# Binder design against a DUF5131 family protein

The target was a DUF5131 family protein from Burkholderia sp. BDU5.

Target sequence: TGNWRTHEGKRQFECRRPDDGGLHWVIVGGESGADARPMHPDWARDLRDQCAAAGVPFLFKQWGEWAPGENCGGRPTRTERVADWFGDEWSFSTMTPGEHDGLSYDDEPTVYRVGKKTAGRHLDGRTHDEFPEPR

Starting minibinder: QRPDGSVNAIVIPYTDDPELYELAAEIAERYHFDDFPEALRAAGVPVSVREDENGRIIEVHASAFAAAEAEDLQ

Predicted starting complex, target first:
Amino acid sequence: TGNWRTHEGKRQFECRRPDDGGLHWVIVGGESGADARPMHPDWARDLRDQCAAAGVPFLFKQWGEWAPGENCGGRPTRTERVADWFGDEWSFSTMTPGEHDGLSYDDEPTVYRVGKKTAGRHLDGRTHDEFPEPR
Amino acid sequence: QRPDGSVNAIVIPYTDDPELYELAAEIAERYHFDDFPEALRAAGVPVSVREDENGRIIEVHASAFAAAEAEDLQ
């Protein structure tokens, strides 16, 4: 199984995966709390896919406060904070039920501050709970 | 141009110690992600947390991970 180990001095990424089945484990999660920043879903997907290609266990722990629309359920029931990614920065706005009749959560790389409980931990429709195998 | 977003990635390096593995797995079930690195370090599990130049945002691209592993260009 490959890994992203360094080459010191060579590749600046660190330990080589040993033939003895050593542990490499990548855990990804979004921030929680009042100052939580959004996490772009494609960056989580990129890490997931890279870990799969390298045979490294991947744990997607949580979205945190911000989640893509597929995790938010049908229509918003309260004013939600919204973040849209525009190339190299987030643009923040709000979405208010009633003032936006007919609106629902968007499936684009838009994320919504819905809180940890609602955001959950499903990435692309499932959990990713890979743990390093015991010997 | 660097993205202005966050992806928190925690890397637990190689170990063949089953007690460290069990401890890391237990911490993963009990703690919220924000507390994970501190809990792991307090339990003696080494961790690496990726940070960007802004100090709190991890810039992560699948190609960066793959390039860092496979890159051996001279």

All structures and effects described here were computed, and none was confirmed by experiment.

## The binder's loops

The first trial changed binder serine 6 to tryptophan, threonine 15 to tyrosine and glutamate 69 to tryptophan. Ser6 had grazed the target around Pro38, Glu69 had brushed its N-terminus, and Thr15 had no steady contact. Predicted affinity decreased sharply. No reliable pose emerged, perhaps because of the added bulk.

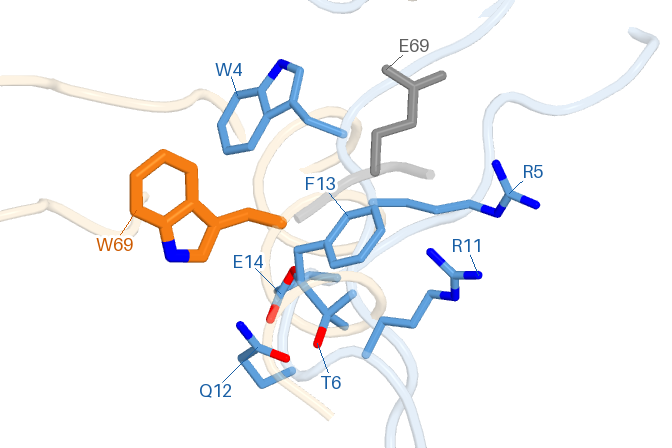
Glutamate 69 to tryptophan, overlaid on the earlier pose near target Trp4 and Phe13, with the old side chain gray, the new orange and target residues blue. Only one of the repeated predictions is pictured each time, with dashes for its possible hydrogen bonds; the text goes by what most predictions agree on, which may be fewer bonds.

Trial 2 changed isoleucine 57, a loop residue in slight contact with target Arg37, to valine. This was computed to be favorable and became the running best. In a shifted pose, Val57 packed against target Trp4 and Phe13, suggesting that the smaller side chain suited those aromatics.

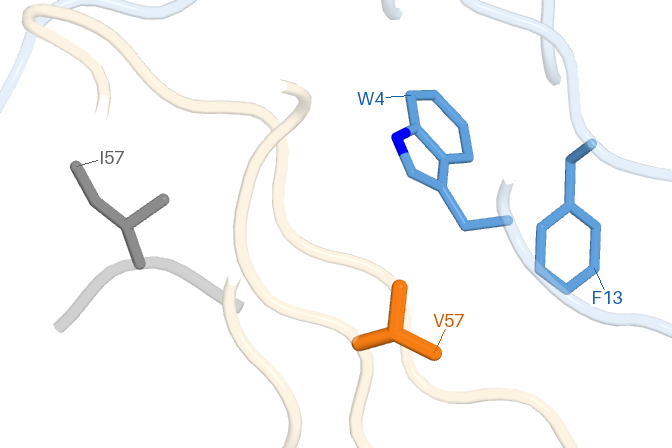
Isoleucine 57 to valine beside target Trp4 and Phe13, with the old binder overlaid on the new pose.

Proline 3, which also skimmed target Arg37, became leucine in trial 3. Predicted affinity decreased. Leucine touched Arg37 just as lightly, while binder Ala28 lost its packing on target Trp25. Proline's rigidity may have helped to set the loop.

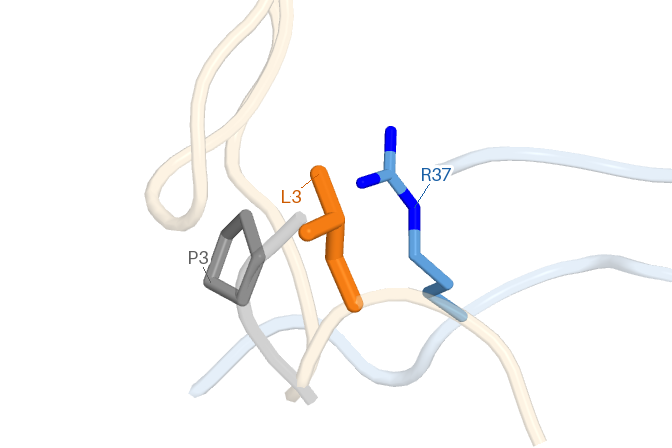
Proline 3 to leucine near target Arg37.

## The first strand

Trial 4 changed asparagine 8 to histidine. Asn8 had hydrogen-bonded to the backbone of target Gly29 through both its main chain and its side chain. The mutation was computed to be unfavorable. The pose became uncertain, possibly because a ring fitted this strand pairing less well than a small amide.

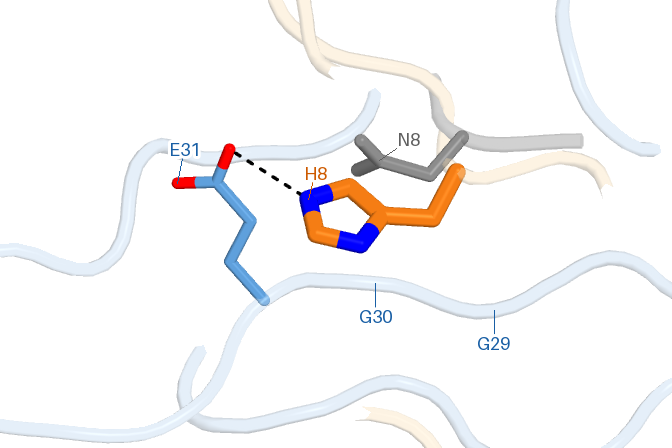
Asparagine 8 to histidine beside target Gly29, Gly30 and Glu31.

Trial 5 combined serine 6 to glycine, isoleucine 10 to methionine and isoleucine 12 to valine. Ser6 had hydrogen-bonded to target Glu31 and Pro38, while the isoleucines paired with the target strand at Ile27, His24 and Trp25. Predicted affinity increased, and all three were carried forward. The backbone bonds survived, and Met10 added packing on Ile27. Its flexible hydrophobic chain may have helped, though no mutation was isolated.

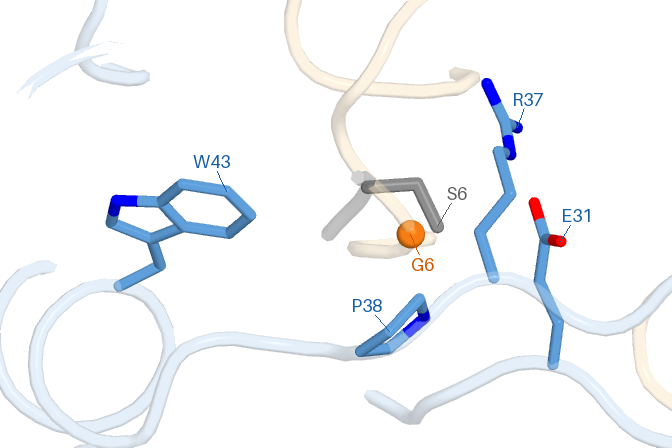
Serine 6 to glycine among target Glu31, Arg37, Pro38 and Trp43.

## Around target Lys116 and Arg37

Trial 6 changed arginine 30 to tryptophan, histidine 32 to glutamate and serine 63 to aspartate. Only His32 had a steady contact, resting against target Lys116. The set was computed to be favorable and joined the running best. Glu32 formed a salt bridge with Lys116 and hydrogen bonds with target Ser32 and Gln62. The other two stayed clear of the target, making the acid the likeliest contributor, though it was never tested alone.

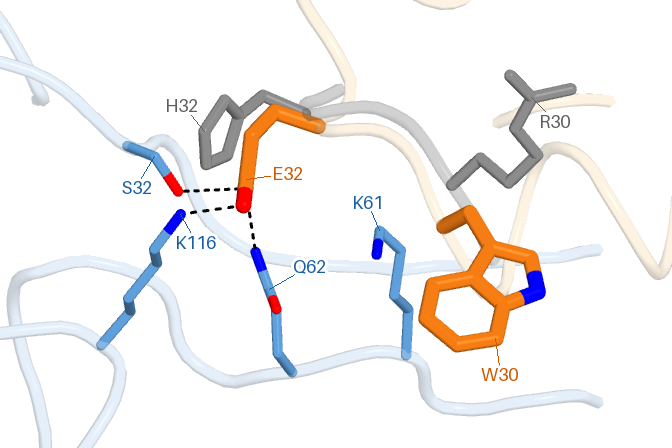
Histidine 32 to glutamate and arginine 30 to tryptophan, with target Ser32, Gln62 and Lys116.

In trial 7, glutamate 51, on the second strand and salt-bridged to target Arg37, was changed to arginine. Predicted affinity increased, so the mutation was kept. Arg51 made no steady contact, but the pose shifted: binder Asp52 took over the bridge to Arg37, and binder Arg56 paired with target Glu31. The benefit probably came from this rearrangement of charges.

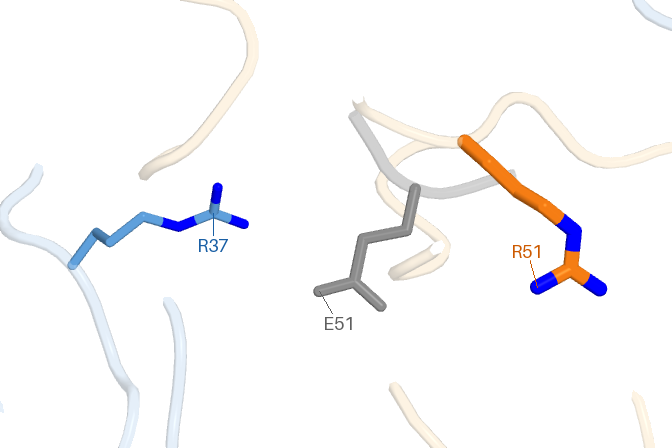
Glutamate 51 to arginine near target Arg37.

## The first helix and the loop at position 56

Trial 8 changed valine 11 to alanine, tyrosine 21 to leucine and glutamate 29 to glutamine. Val11 had packed on target Leu23, Tyr21 on Trp25 and Pro132, and Glu29 had grazed Lys61. Together they were computed to be strongly unfavorable. The binder moved, and Leu21 lay against His24 and Pro132 but not Trp25. Losing that aromatic contact may have mattered.

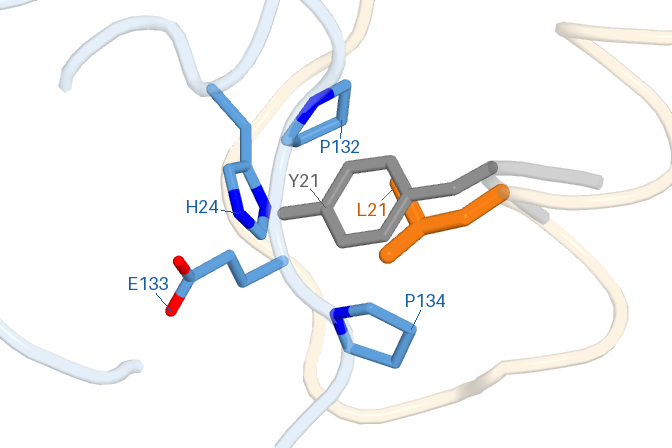
Tyrosine 21 to leucine near target His24 and Pro132, with the old binder overlaid on the new pose.

Trial 9 took tyrosine 21 to valine, arginine 56 to histidine and glutamate 71 to isoleucine. Tyr21 had the packing just described, and Glu71 had no steady contact. Arg56 had bridged to target Glu31 and hydrogen-bonded to the backbone of Ser32 and Asp35. Predicted affinity decreased steeply. No dependable pose remained, plausibly because two anchors were removed at once.

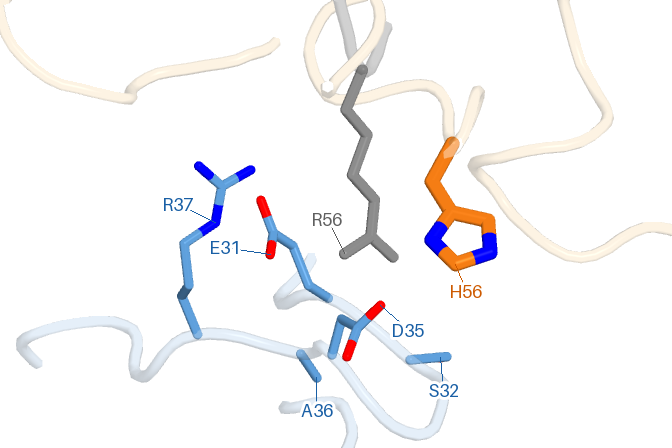
Arginine 56 to histidine, overlaid on the earlier pose near target Glu31, Ser32 and Asp35.

Trial 10 altered only that polar anchor, changing arginine 56 to proline. The result was computed to be highly unfavorable. Pro56 merely brushed target Arg11 and Arg37, and binder Asp52 lost its salt bridge as the pose shifted. Proline lacks arginine's charge and hydrogen-bond donors, and may also have distorted the loop.

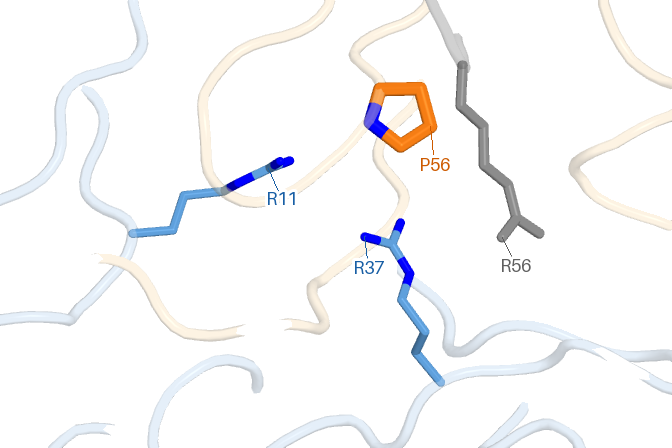
Arginine 56 to proline near target Arg11 and Arg37, with the old binder overlaid on the new pose.

## The strands and their neighboring loops

Trial 11 changed alanine 9 to arginine, isoleucine 58 to leucine and phenylalanine 65 to tyrosine. Ala9 had lightly touched target Ile27 and Val28, Ile58 had grazed Glu31 and Arg37, and Phe65 had no steady partner. Predicted affinity was essentially unchanged, and the running best stood. The new side chains made only glancing contacts, and packing gained by binder Phe33 may have offset losses at Val7 and Ala25.

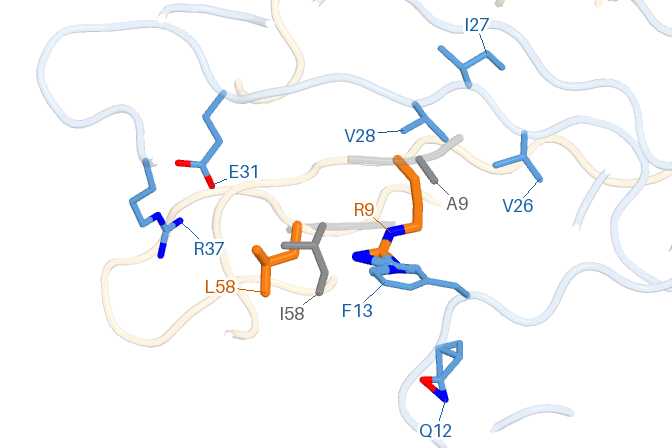
Alanine 9 to arginine and isoleucine 58 to leucine, with target Ile27, Val28, Glu31 and Arg37.

Tyrosine 14, packed against target His24 and Arg135, became phenylalanine in trial 12. This was computed to be unfavorable. Phe14 kept both contacts and added target Pro18, so packing did not explain the loss. The hydroxyl may have suited the polar surroundings.

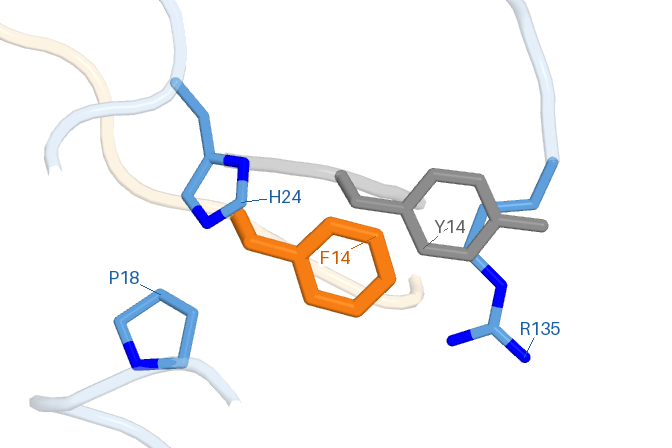
Tyrosine 14 to phenylalanine among target Pro18, His24 and Arg135.

Trial 13 changed asparagine 8 to arginine, valine 12 to isoleucine and glutamate 69 to leucine. Asn8 had paired with target Gly29 and Val12 with His24 and Trp25, while Glu69 had no steady contact. There was a large decrease in predicted affinity. Arg8 bridged to target Glu31 but sat near the like-charged Arg37, and Ile12 lacked the backbone bond to His24. Either could have contributed.

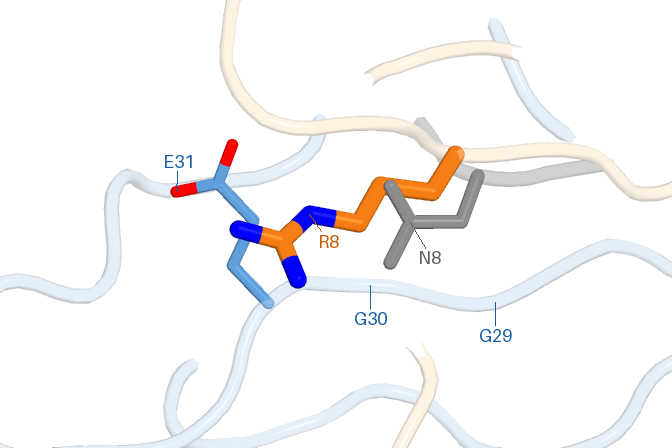
Asparagine 8 to arginine beside target Gly29, Gly30 and Glu31.

Trial 14 changed aspartate 52, the partner of target Arg37, to asparagine. Predicted affinity decreased greatly. The salt bridge vanished and the pose shifted. Since the two side chains are similar in size, the charge was probably what counted.

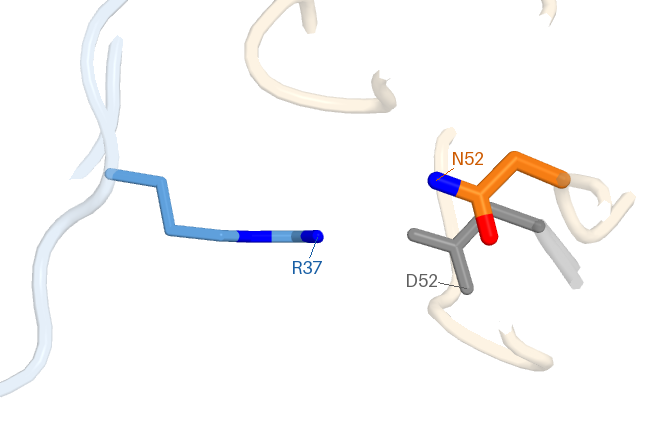
Aspartate 52 to asparagine near target Arg37, with the old binder overlaid on the new pose.

Trial 15 combined methionine 10 to valine, aspartate 52 to serine and phenylalanine 65 to tyrosine. Met10 had packed on target Ile27 and Asp52 had bridged to Arg37, whereas Phe65 had no steady contact. The combination was computed to be very unfavorable. Val10 kept its contacts, but the bridges to target Arg37 and Glu31 both disappeared, again pointing to the acid at position 52.

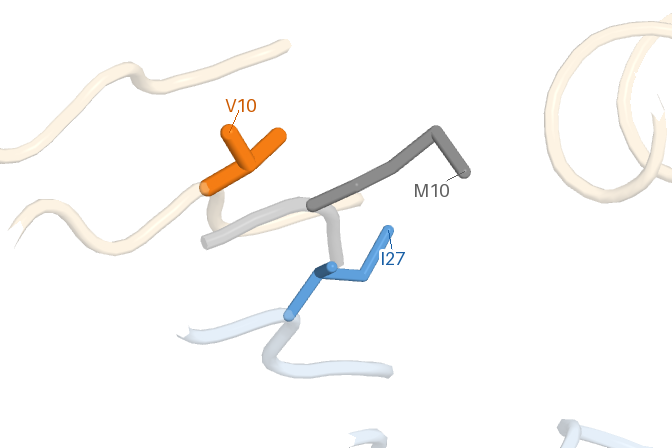
Methionine 10 to valine against target Ile27.

Trial 16 changed asparagine 8 to aspartate, alanine 24 to phenylalanine and glutamine 74 to aspartate. Asn8 had paired with target Gly29 and Ala24 had packed on Trp25, while Gln74 lacked a steady partner. Predicted affinity decreased substantially. Asp8 lay near the like-charged target Glu31, and binder Glu32 lost its hydrogen bonds in the shifted pose. Repulsion or the bulk of Phe24 could have displaced the binder.

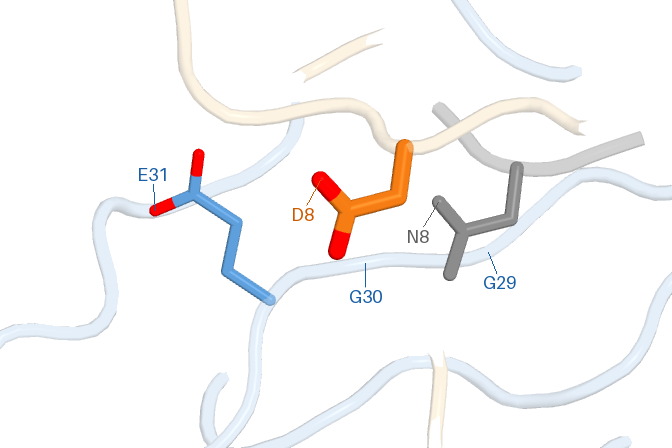
Asparagine 8 to aspartate beside target Gly29, Gly30 and Glu31.

Trial 17 changed glycine 6 to serine, methionine 10 to isoleucine and alanine 28 to aspartate. Their backbones had bonded to target Glu31, Ile27 and Lys61, respectively, and Met10 had also packed on Ile27. The set was computed to be strongly unfavorable. No trustworthy pose emerged. Ser6 and Ile10 had been tolerated earlier, so suspicion fell on the new charge at position 28.

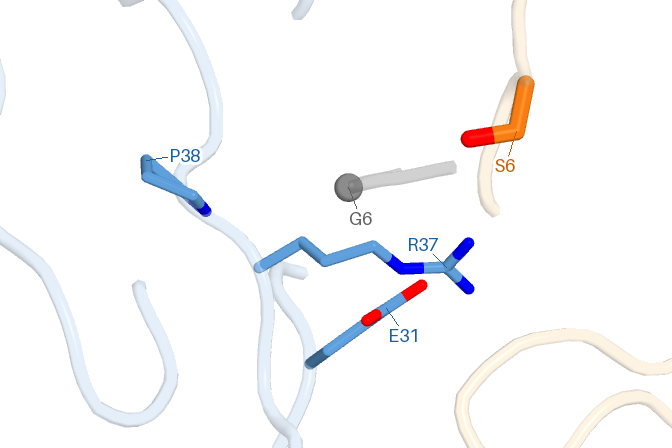
Glycine 6 to serine, overlaid on the earlier pose near target Glu31, Arg37 and Pro38.

## The whole interface

The overall best was the design from trial 7, which carried the mutations of trials 2, 5, 6 and 7. Its interface was confidently modelled, and its predicted affinity was far above that of the start.

Final minibinder: QRPDGGVNAMVVPYTDDPELYELAAEIAEWYEFDDFPEALRAAGVPVSVRRDENGRVIEVHADAFAAAEAEDLQ

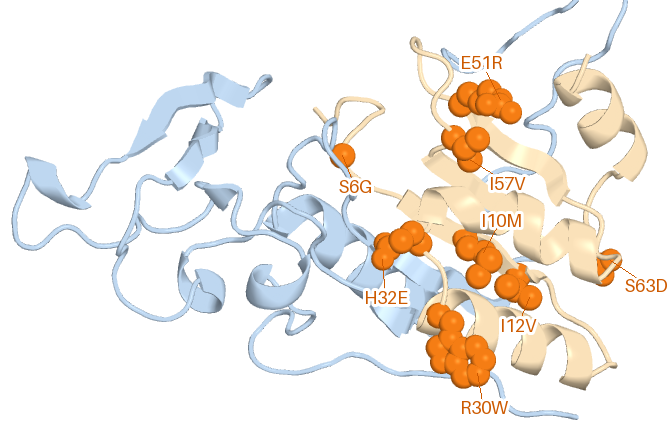
The final complex, with the target pale blue, the binder pale orange and side chains that differ from the start as orange spheres.

The predictions favored a binder strand paired with the target from His24 to Gly29, with a small neutral amide at position 8 and hydrophobic side chains at 10 to 12. Around it, Val7 packed on target Met39 and Trp43, Tyr14 on His24 and Arg135, and Tyr21 on Trp25 and Pro132. They also favored complementary charges in the binder's loops: an acid at 52 for target Arg37, arginine at 56 for Glu31, and probably an acid at 32 for Lys116.

The predictions argued against neutralizing Asp52, removing the hydroxyl of Tyr14, and replacing Pro3, Asn8 or Arg56. On the weaker evidence of combined mutations, they also discouraged bulk at position 6, a non-aromatic residue at 21 and an acid at 28.